The starting design is an antibody Fv set against a carrier domain-containing protein from Chromobacterium. Every structure and outcome here is computed, and none is measured.

Target sequence: MTNEKTISTTPPQAGGAPQAKAANPRQWLHGRLRQLLAEDGELNPTENLMYYGLDSLRLMTLAAELNARGIPVRTEELSRSPTLADWEALLDARQADA

Starting design: VH: QVQLQQPGTDLVKPGASVKLSCKASGYTFKKMVIHWVKQRPGQGLEWIGNIFLGTGNTNQNEKFKNKATLTVDKSSSTAYMHLSSLTSEDSAVYYCAIPGFPPEYWGQGTTLTVSS VL: DIVMTQSQKFMSTSVGDRVSVTCKASQNVNGFLAWYQQKPGQSPKALIYSASYRASGVPDRFTGSGSGTDFTLTISDVQSEDLTEYFCEQALSYPYTFGGGTKLEIK

Computed backbone of the complex, before any changes:
């Protein structure tokens, strides 16, 4: 399923699974991307996530979820260089202010 | 480096069908998404749809749902677009492309001519 | 479908000038707007993505701006190779849609 999978419009929630808590932002991001992209393997940190089918709606969903978890990001910041490595650096920078 | 290889031309008769190919190289076959775009001579671009090479899943412009069928051959890393019931309105350049932020790679396009 | 409108099909300019190509969307595209250049006989080439970010290898004279529904591609110091056709595209939602194109011509 490419970009037509149902995109969650709410923060990650455990519908009978362990509540998403205290996982560090990087671990949460890895898991969330695997769900959004239907990818069950390790993500290559320097590959363009659009090649895996990341689209505008999934990217907007991810930005909203990061904000809800207290990590302020804008959609255009994610779209500028859509790789796992660059997103992790962005997350680290936004957490350093805490 | 990513490359998308398309045949340069194809000539077909009205009412026939054709299967256009787009061979991807330069990264893992199972991870690509390929978009298809139509451009009639002297006219704008129309997005036909895309296909996930790893799963075969597609998203398609409703305008083309009865005209175009997108498939994949995983063994050859090749996306296909089958166009049916061809008319002169189907004469166009057909591009395949990889989506991106930053921008995607485009094939050179296949010029399809529907003529008797 | 989101309709993308480029109201000027042709624009005349001179080498060295500053020219602006406009694109209007029928609804907010949330910044998911790209600009493409297409030379005769060639595939489209991406210039700008996410409304304002320049694609790799694209000269600094190309600048994207705008938000919501109104977008502009500005070419400063126009070069002879820039006298060709430009398309906008929204990539917010399927089906993705393109503007009708604007051809820049020598004045």
């Amino acid at each position: 399923m490419t970009n037509e999978k149902t995109i969650s419009t709410t923060p990650p929630q455990a519908g009978g699974a362990p509540q998403a808590k205290a996982a560090n932002p990087r671990q949460w991001l890895h898991g969330r991307l695997r769900q959004l992209l239907a990818e069950d393997g390790e993500l290559n940190p320097t590959e363009n996530l659009m090649y895996y089918g990341l689209d505008s709606l999934r990217l907007m969903t991810l930005a909203a979820e990061l904000n809800a978890r207290g990590i302020p990001v804008r959609t255009e910041e994610l779209s500028r260089s859509p790789t796992l490595a660059d997103w992790e650096a962005l997350l680290d920078a936004r957490q350093a202010d805490a | 480096q990513v490359q998308l290889q398309q045949p340069g031309t194809d000539l077909v008769k009205p009412g026939a069908s054709v299967k256009l190919s787009c061979k991807a190289s330069g990264y893992t076959f199972k991870k690509m998404v390929i978009h298809w775009v139509k451009q009639r001579p002297g006219q704008g671009l129309e997005w036909i749809g895309n296909i996930f090479l790893g799963t075969g899943n597609t998203n398609q412009n409703e305008k083309f749902k009865n005209k175009a069928t997108l498939t994949v051959d995983k063994s050859s890393s090749t996306a296909y677009m089958h166009l049916s019931s061809l008319t002169s309105e189907d004469s166009a350049v057909y591009y395949c492309a990889i989506p991106g932020f930053p921008p995607e790679y485009w094939g050179q396009g296949t010029t399809l001519t529907v003529s008797s | 479908d989101i309709v993308m409108t480029q109201s000027q099909k042709f624009m005349s300019t001179s080498v060295g000038d500053r020219v602006s190509v406009t694109c209007k969307a029928s609804q907010n595209v949330n910044g998911f707007l790209a600009w493409y250049q297409q030379k005769p006989g060639q595939s489209p080439k991406a210039l700008i993505y996410s409304a304002s970010y320049r694609a790799s290898g694209v000269p600094d004279r190309f600048t994207g701006s705008g938000s919501g529904t109104d977008f502009t591609l500005t070419i400063s110091d126009v070069q002879s190779e820039d006298l060709t056709e430009y398309f906008c595209e929204q990539a917010l939602s399927y089906p993705y849609t393109f503007g009708g194109g604007t051809k820049l011509e020598i004045k």

Numbering is sequential along each chain. H: and L: mark the antibody's heavy and light chains, and residues without a prefix are the target's.

The heavy chain gathers around Tyr51 and Tyr52, with H:Phe101 lying against Met50, Ser79 and Pro82. The light chain covers two helical stretches, one bearing Ser56 and Met60, the other running from Thr75 to Arg80. Each trial mutates the template, the best design so far, and is compared with it.

## Trial 1

L:Phe32, in CDR-L1, rests against Ser56, Met60 and Thr75. What happens when L:F32Y adds a hydroxyl to its ring?

Result: The design ranks far worse, and no reliable pose emerges. The site may lack room for the hydroxyl, but there are no contacts to confirm this.

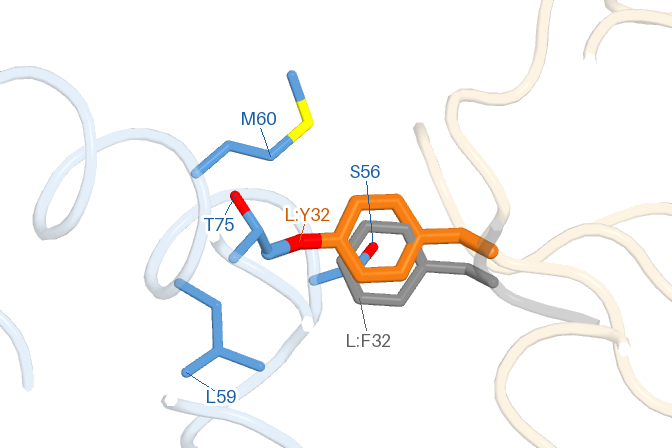
L:F32Y near Ser56, Leu59, Met60 and Thr75, with the old side chain gray, the new one orange and target residues blue. These views use one predicted model apiece and draw its polar contacts as dashes; the discussion ignores those that don't recur across predictions.

## Trial 2

L:Ser50, in CDR-L2, hydrogen-bonds to Ser79. How does the larger side chain of L:S50Y fare?

Result: It is predicted to bind more tightly and becomes the template. The tyrosine trades the hydrogen bond for contact with Thr75, Glu76 and Ser79. Covering more of this helix probably helps in this setting.

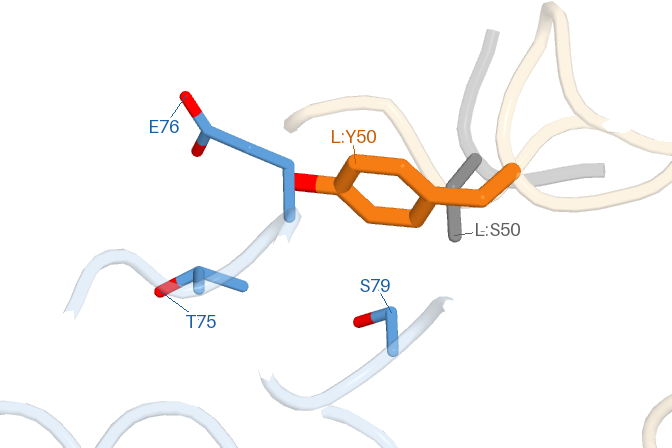
L:S50Y beside Thr75, Glu76 and Ser79.

## Trial 3

L:Phe32 sits on Ser56, Met60 and Thr75. In CDR-L3, L:Leu92 grazes Ser56, Leu57 and Met60, and L:Tyr96 grazes Asp55. What do L:F32L, L:L92F and L:Y96R do together?

Result: The combination is far inferior by the score, and the model cannot place it with confidence. Losing the L:Phe32 ring is a plausible cause, though any of the three mutations could contribute.

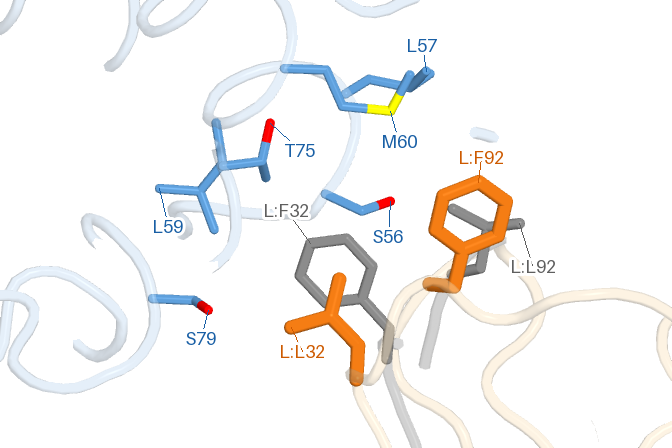
L:F32L and L:L92F among Ser56, Leu57, Met60 and Thr75.

## Trial 4

L:Tyr53, in CDR-L2, hydrogen-bonds to the Glu76 backbone and leans on Arg80. What follows when L:Y53F removes its hydroxyl?

Result: This design ranks better and is the new template. The ring now lies against Glu76, Ser79 and Arg80. Contact with the nonpolar parts of these side chains seems to be worth more than the hydrogen bond.

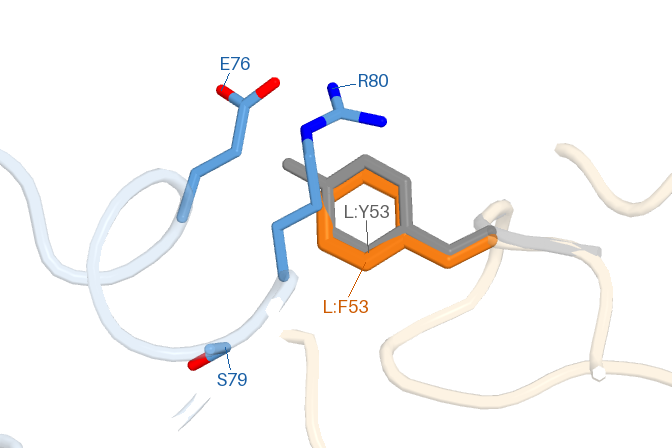
L:Y53F by Glu76, Ser79 and Arg80, with the old binder overlaid on the new pose.

## Trial 5

How does L:F32Q, a flexible amide, compare with the ring that touches Ser56, Met60 and Thr75?

Result: It is predicted to bind much more weakly. Glutamine touches and hydrogen-bonds to Ser56 but gives up Met60 and Thr75. One polar link apparently cannot replace a ring spanning both helices.

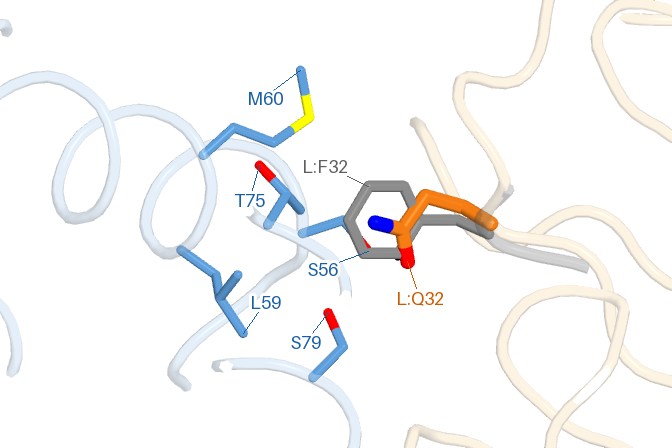
L:F32Q with Ser56, Met60 and Thr75.

## Trial 6

In CDR-H1, H:Lys31 rests on Tyr52, while H:Val33 touches Gly53 and shares a backbone hydrogen bond with Tyr51. L:Tyr50 covers Thr75, Glu76 and Ser79. What comes of H:K31G, H:V33I and L:Y50S?

Result: The set ranks far worse. H:Ile33 keeps the valine's contacts, L:Ser50 bonds to Ser79, and the H:Pro102 backbone gains a bond to Asn48, but H:Gly31 only brushes the target. Shrinking two side chains may cost too much contact, although the effects cannot be separated.

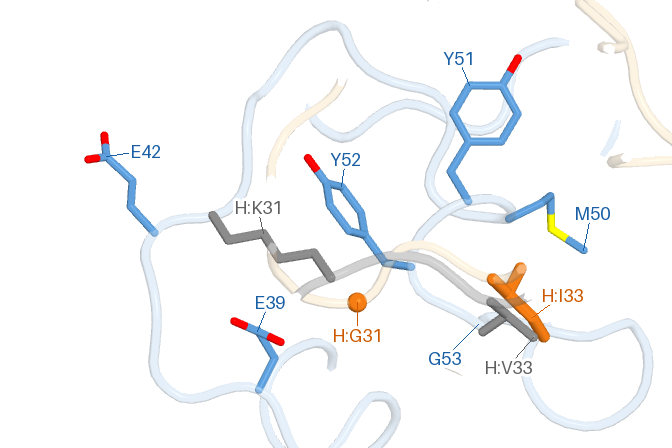
H:V33I and H:K31G near Tyr51, Tyr52 and Gly53.

## Trial 7

H:Thr58, in CDR-H2, has no lasting contact with the target. What does the longer side chain of H:T58Q do?

Result: The score is essentially unchanged, and the template stays. Glutamine finds no steady partner either, probably because the position is outside the interface. Elsewhere, H:Thr28 gains a hydrogen bond to Glu47.

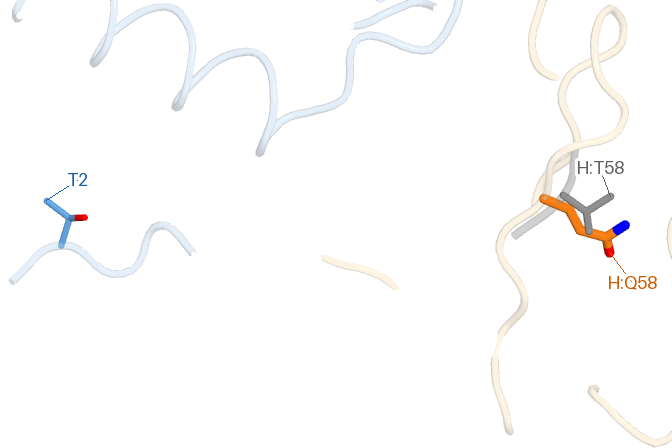
H:T58Q shown with Thr2.

## Trial 8

The framework residue L:Tyr49 lies against Arg80 and hydrogen-bonds to its backbone. L:Leu92 skims Ser56, Leu57 and Met60, and L:Tyr94 skims Asp55. How do L:Y49E, L:L92Y and L:Y94F fare?

Result: By the score, this design is far inferior. L:Tyr92 touches Met60 and bonds to Ser56 through its backbone, while L:Phe94 still only skims Asp55. L:Glu49 has no steady contact, and H:Phe101 loses Met50. The lost hold on Arg80 is a likely contributor, though this trial does not isolate it.

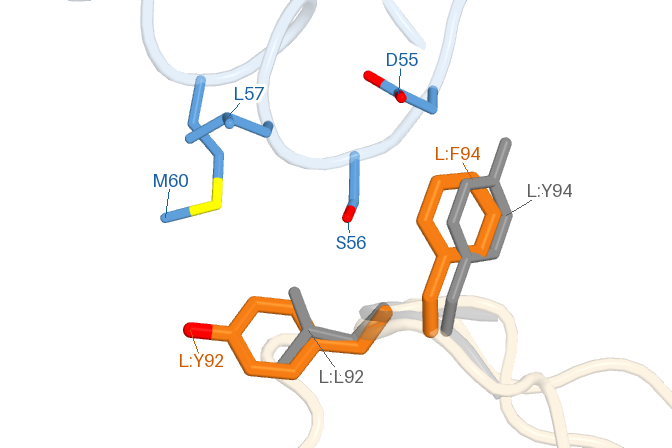
L:L92Y and L:Y94F near Asp55, Ser56, Leu57 and Met60.

## Trial 9

L:Phe53 lies across Glu76, Ser79 and Arg80. What is the effect of L:F53Q?

Result: Predicted binding is much weaker. Glutamine retains only Arg80, and L:Asn30 loses Met60, though backbone bonds to Tyr51 and Ser56 appear elsewhere. The slimmer, polar side chain probably covers too little of the helix.

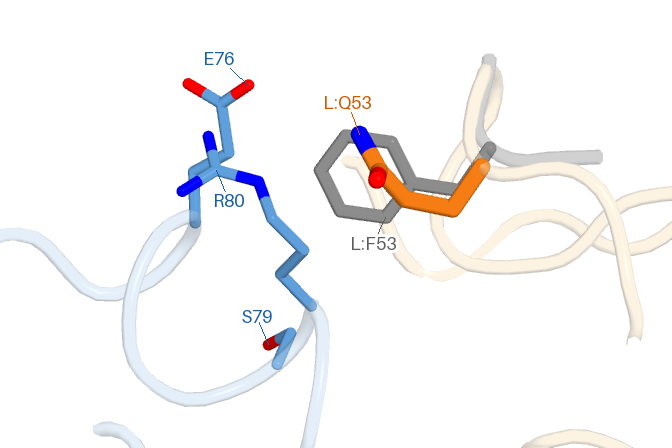
L:F53Q beside Glu76, Ser79 and Arg80.

## Trial 10

H:Phe52, in CDR-H2, touches Gly53, and H:Pro99, in CDR-H3, brushes Met50 and Tyr51. The backbone of L:Ala91, in CDR-L3, bonds to Ser56. What happens with H:F52R, H:P99L and L:A91Q?

Result: The design is superior by the score, and all three mutations enter the template. H:Arg52 forms a salt bridge with Glu39 and bonds to the Tyr52 backbone, while H:Leu99 and L:Gln91 behave like their predecessors. In addition, the H:Pro103 backbone bonds to Tyr51, and L:Leu92 settles on Leu57. The gain may be spread over several of these changes.

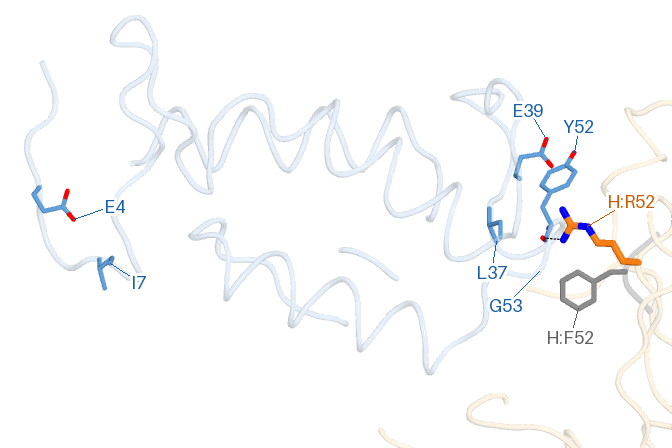
H:F52R near Leu37, Glu39, Tyr52 and Gly53.

## Trial 11

H:Arg52 pairs with Glu39 and bonds to the Tyr52 backbone. How does the shorter, neutral H:R52N compare?

Result: It ranks about the same, so the arginine stays. Asparagine only grazes Tyr52, and H:Phe29 replaces H:Lys31 against that ring. The salt bridge therefore seems dispensable, perhaps because water competes for such charges.

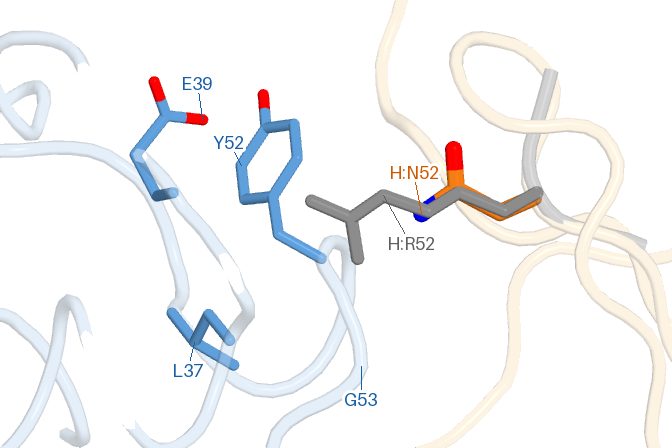
H:R52N with Glu39, Tyr52 and Gly53.

## Trial 12

In CDR-H3, H:Ile98 touches Tyr51 and the H:Pro103 backbone bonds to it. L:Phe32 spans Ser56, Met60 and Thr75. What do H:I98L, H:P103N and L:F32D bring?

Result: The design ranks far worse, and its pose moves. Both heavy-chain replacements keep their Tyr51 contacts, but L:Asp32 engages only Ser56, and contacts with Ser79, Arg80 and Pro82 are lost elsewhere. A charge in place of the ring is the likeliest cause, given the single mutations there.

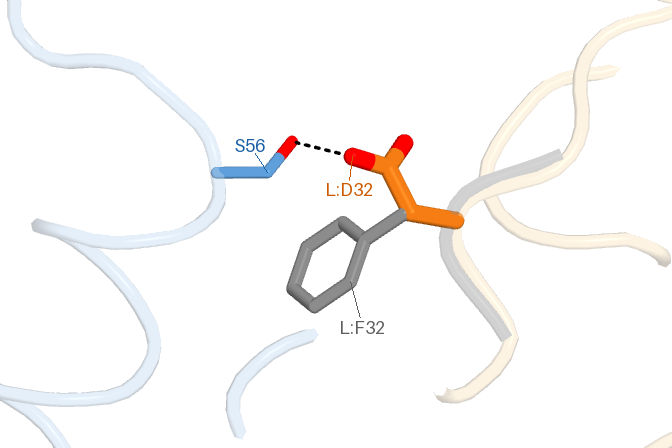
L:F32D by Ser56, with the old binder overlaid on the new pose.

## Trial 13

H:Met32 rests on Tyr52, L:Phe32 on Ser56, Met60 and Thr75, and L:Tyr50 on Thr75, Glu76 and Ser79. What follows from H:M32I, L:F32V and L:Y50S?

Result: The binder is predicted to bind far more weakly and sits differently. L:Val32 moves to Leu57, L:Ser50 bonds to Ser56, and H:Ile32 engages Tyr51, which H:Val33 and H:Ile98 release. Removing two rings may let the antibody slide, but no mutation can be singled out.

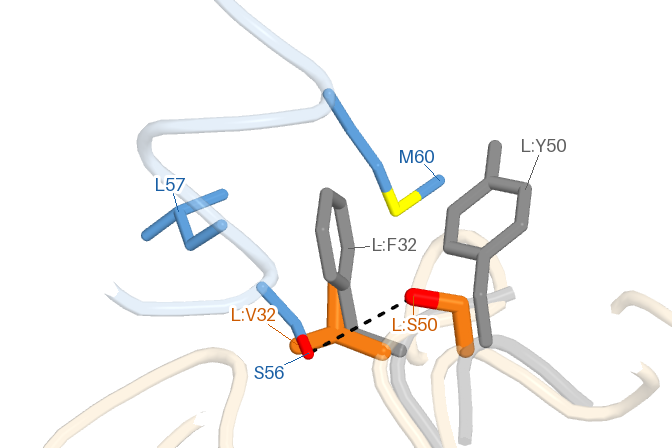
L:F32V and L:Y50S near Ser56, Leu57 and Met60, with the old binder overlaid on the new pose.

## Trial 14

L:Phe53 covers Glu76, Ser79 and Arg80. What happens when L:F53E puts a negative charge there?

Result: It proves far inferior by the score. Glutamate forms a salt bridge with Arg80, but the ring's contacts vanish, L:Tyr49 no longer lies against Arg80, and H:Lys31 and H:Met32 lose Tyr52. As with glutamine, a polar group seems a poor substitute for a broad nonpolar face.

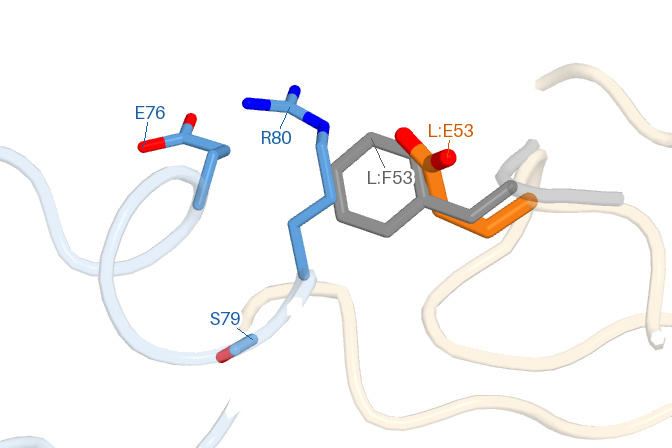
L:F53E beside Glu76, Ser79 and Arg80.

## Trial 15

L:Tyr50 lies on Thr75, Glu76 and Ser79. What does L:Y50S do on its own?

Result: The ranking hardly moves, and the tyrosine is kept. Serine regains its bond to Ser79, L:Phe53 loses that residue, and H:Thr28 bonds to Glu47. Tyrosine's earlier advantage seems to depend on the surrounding design, for reasons the contacts leave unclear.

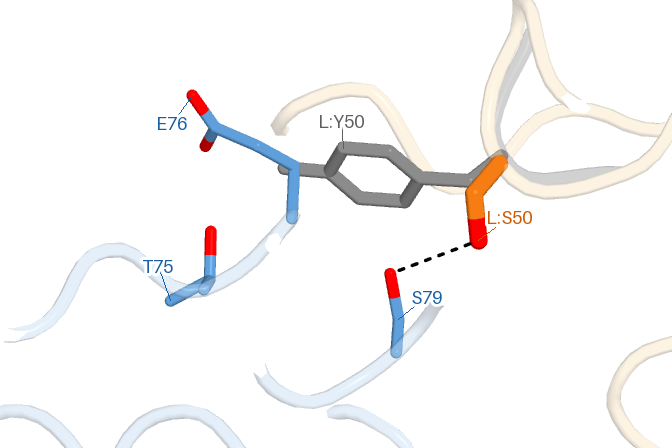
L:Y50S by Thr75, Glu76 and Ser79.

## Trial 16

L:Tyr49 leans on Arg80 and bonds to its backbone. How does the acidic L:Y49D fare?

Result: Much weaker binding is predicted. Aspartate makes no lasting contact, and H:Phe101 still meets Asn48 but loses its backbone bond to it. Like glutamate here, aspartate probably cannot reproduce tyrosine's reach and flat surface.

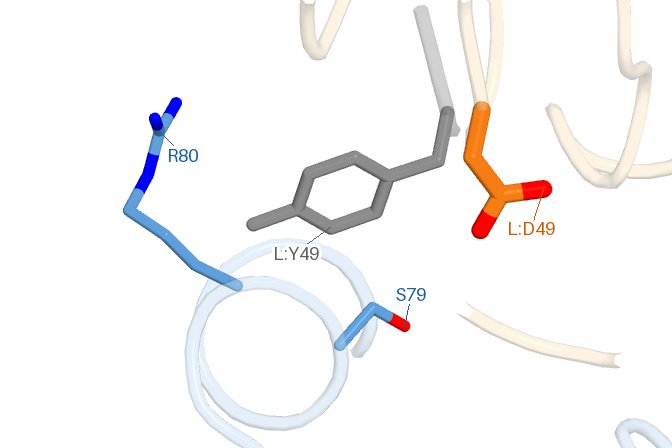
L:Y49D near Ser79 and Arg80.

## The overall best

The design from trial 10 carries L:S50Y, L:Y53F, H:F52R, H:P99L and L:A91Q. It ranks far better than the start, and its interface is predicted with confidence.

Final design: VH: QVQLQQPGTDLVKPGASVKLSCKASGYTFKKMVIHWVKQRPGQGLEWIGNIRLGTGNTNQNEKFKNKATLTVDKSSSTAYMHLSSLTSEDSAVYYCAILGFPPEYWGQGTTLTVSS VL: DIVMTQSQKFMSTSVGDRVSVTCKASQNVNGFLAWYQQKPGQSPKALIYYASFRASGVPDRFTGSGSGTDFTLTISDVQSEDLTEYFCEQQLSYPYTFGGGTKLEIK

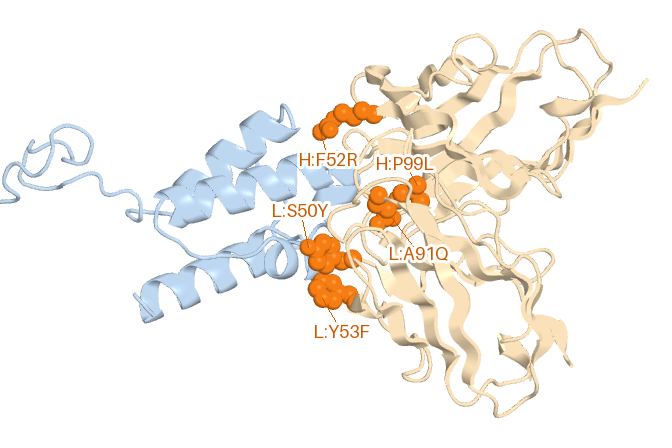
The whole final complex, with the target pale blue, the binder pale orange and side chains that differ from the start as orange spheres.

## What this target wants

The predictions favor aromatic side chains on the light chain: L:Phe32 between Ser56, Met60 and Thr75, L:Tyr49 against Arg80, and L:Phe53 across Glu76, Ser79 and Arg80. L:Tyr50 helps in one setting, but serine matches it in another.

On the heavy chain, the best model holds Tyr51 with H:Ile98, H:Tyr105 and backbone bonds from H:Val33 and H:Pro103. H:Lys31 and H:Met32 cover Tyr52, and H:Phe101 meets Met50, Ser79 and Pro82. None of these is mutated alone, so their individual worth is uncertain. H:Arg52 and H:Thr58 each tolerate a neutral polar replacement.

The predictions argue against replacing L:Phe32, even with tyrosine, and against trading L:Tyr49 for an acid or L:Phe53 for glutamine or glutamate. Even beside the positively charged Arg80, they prefer a ring to an opposite charge.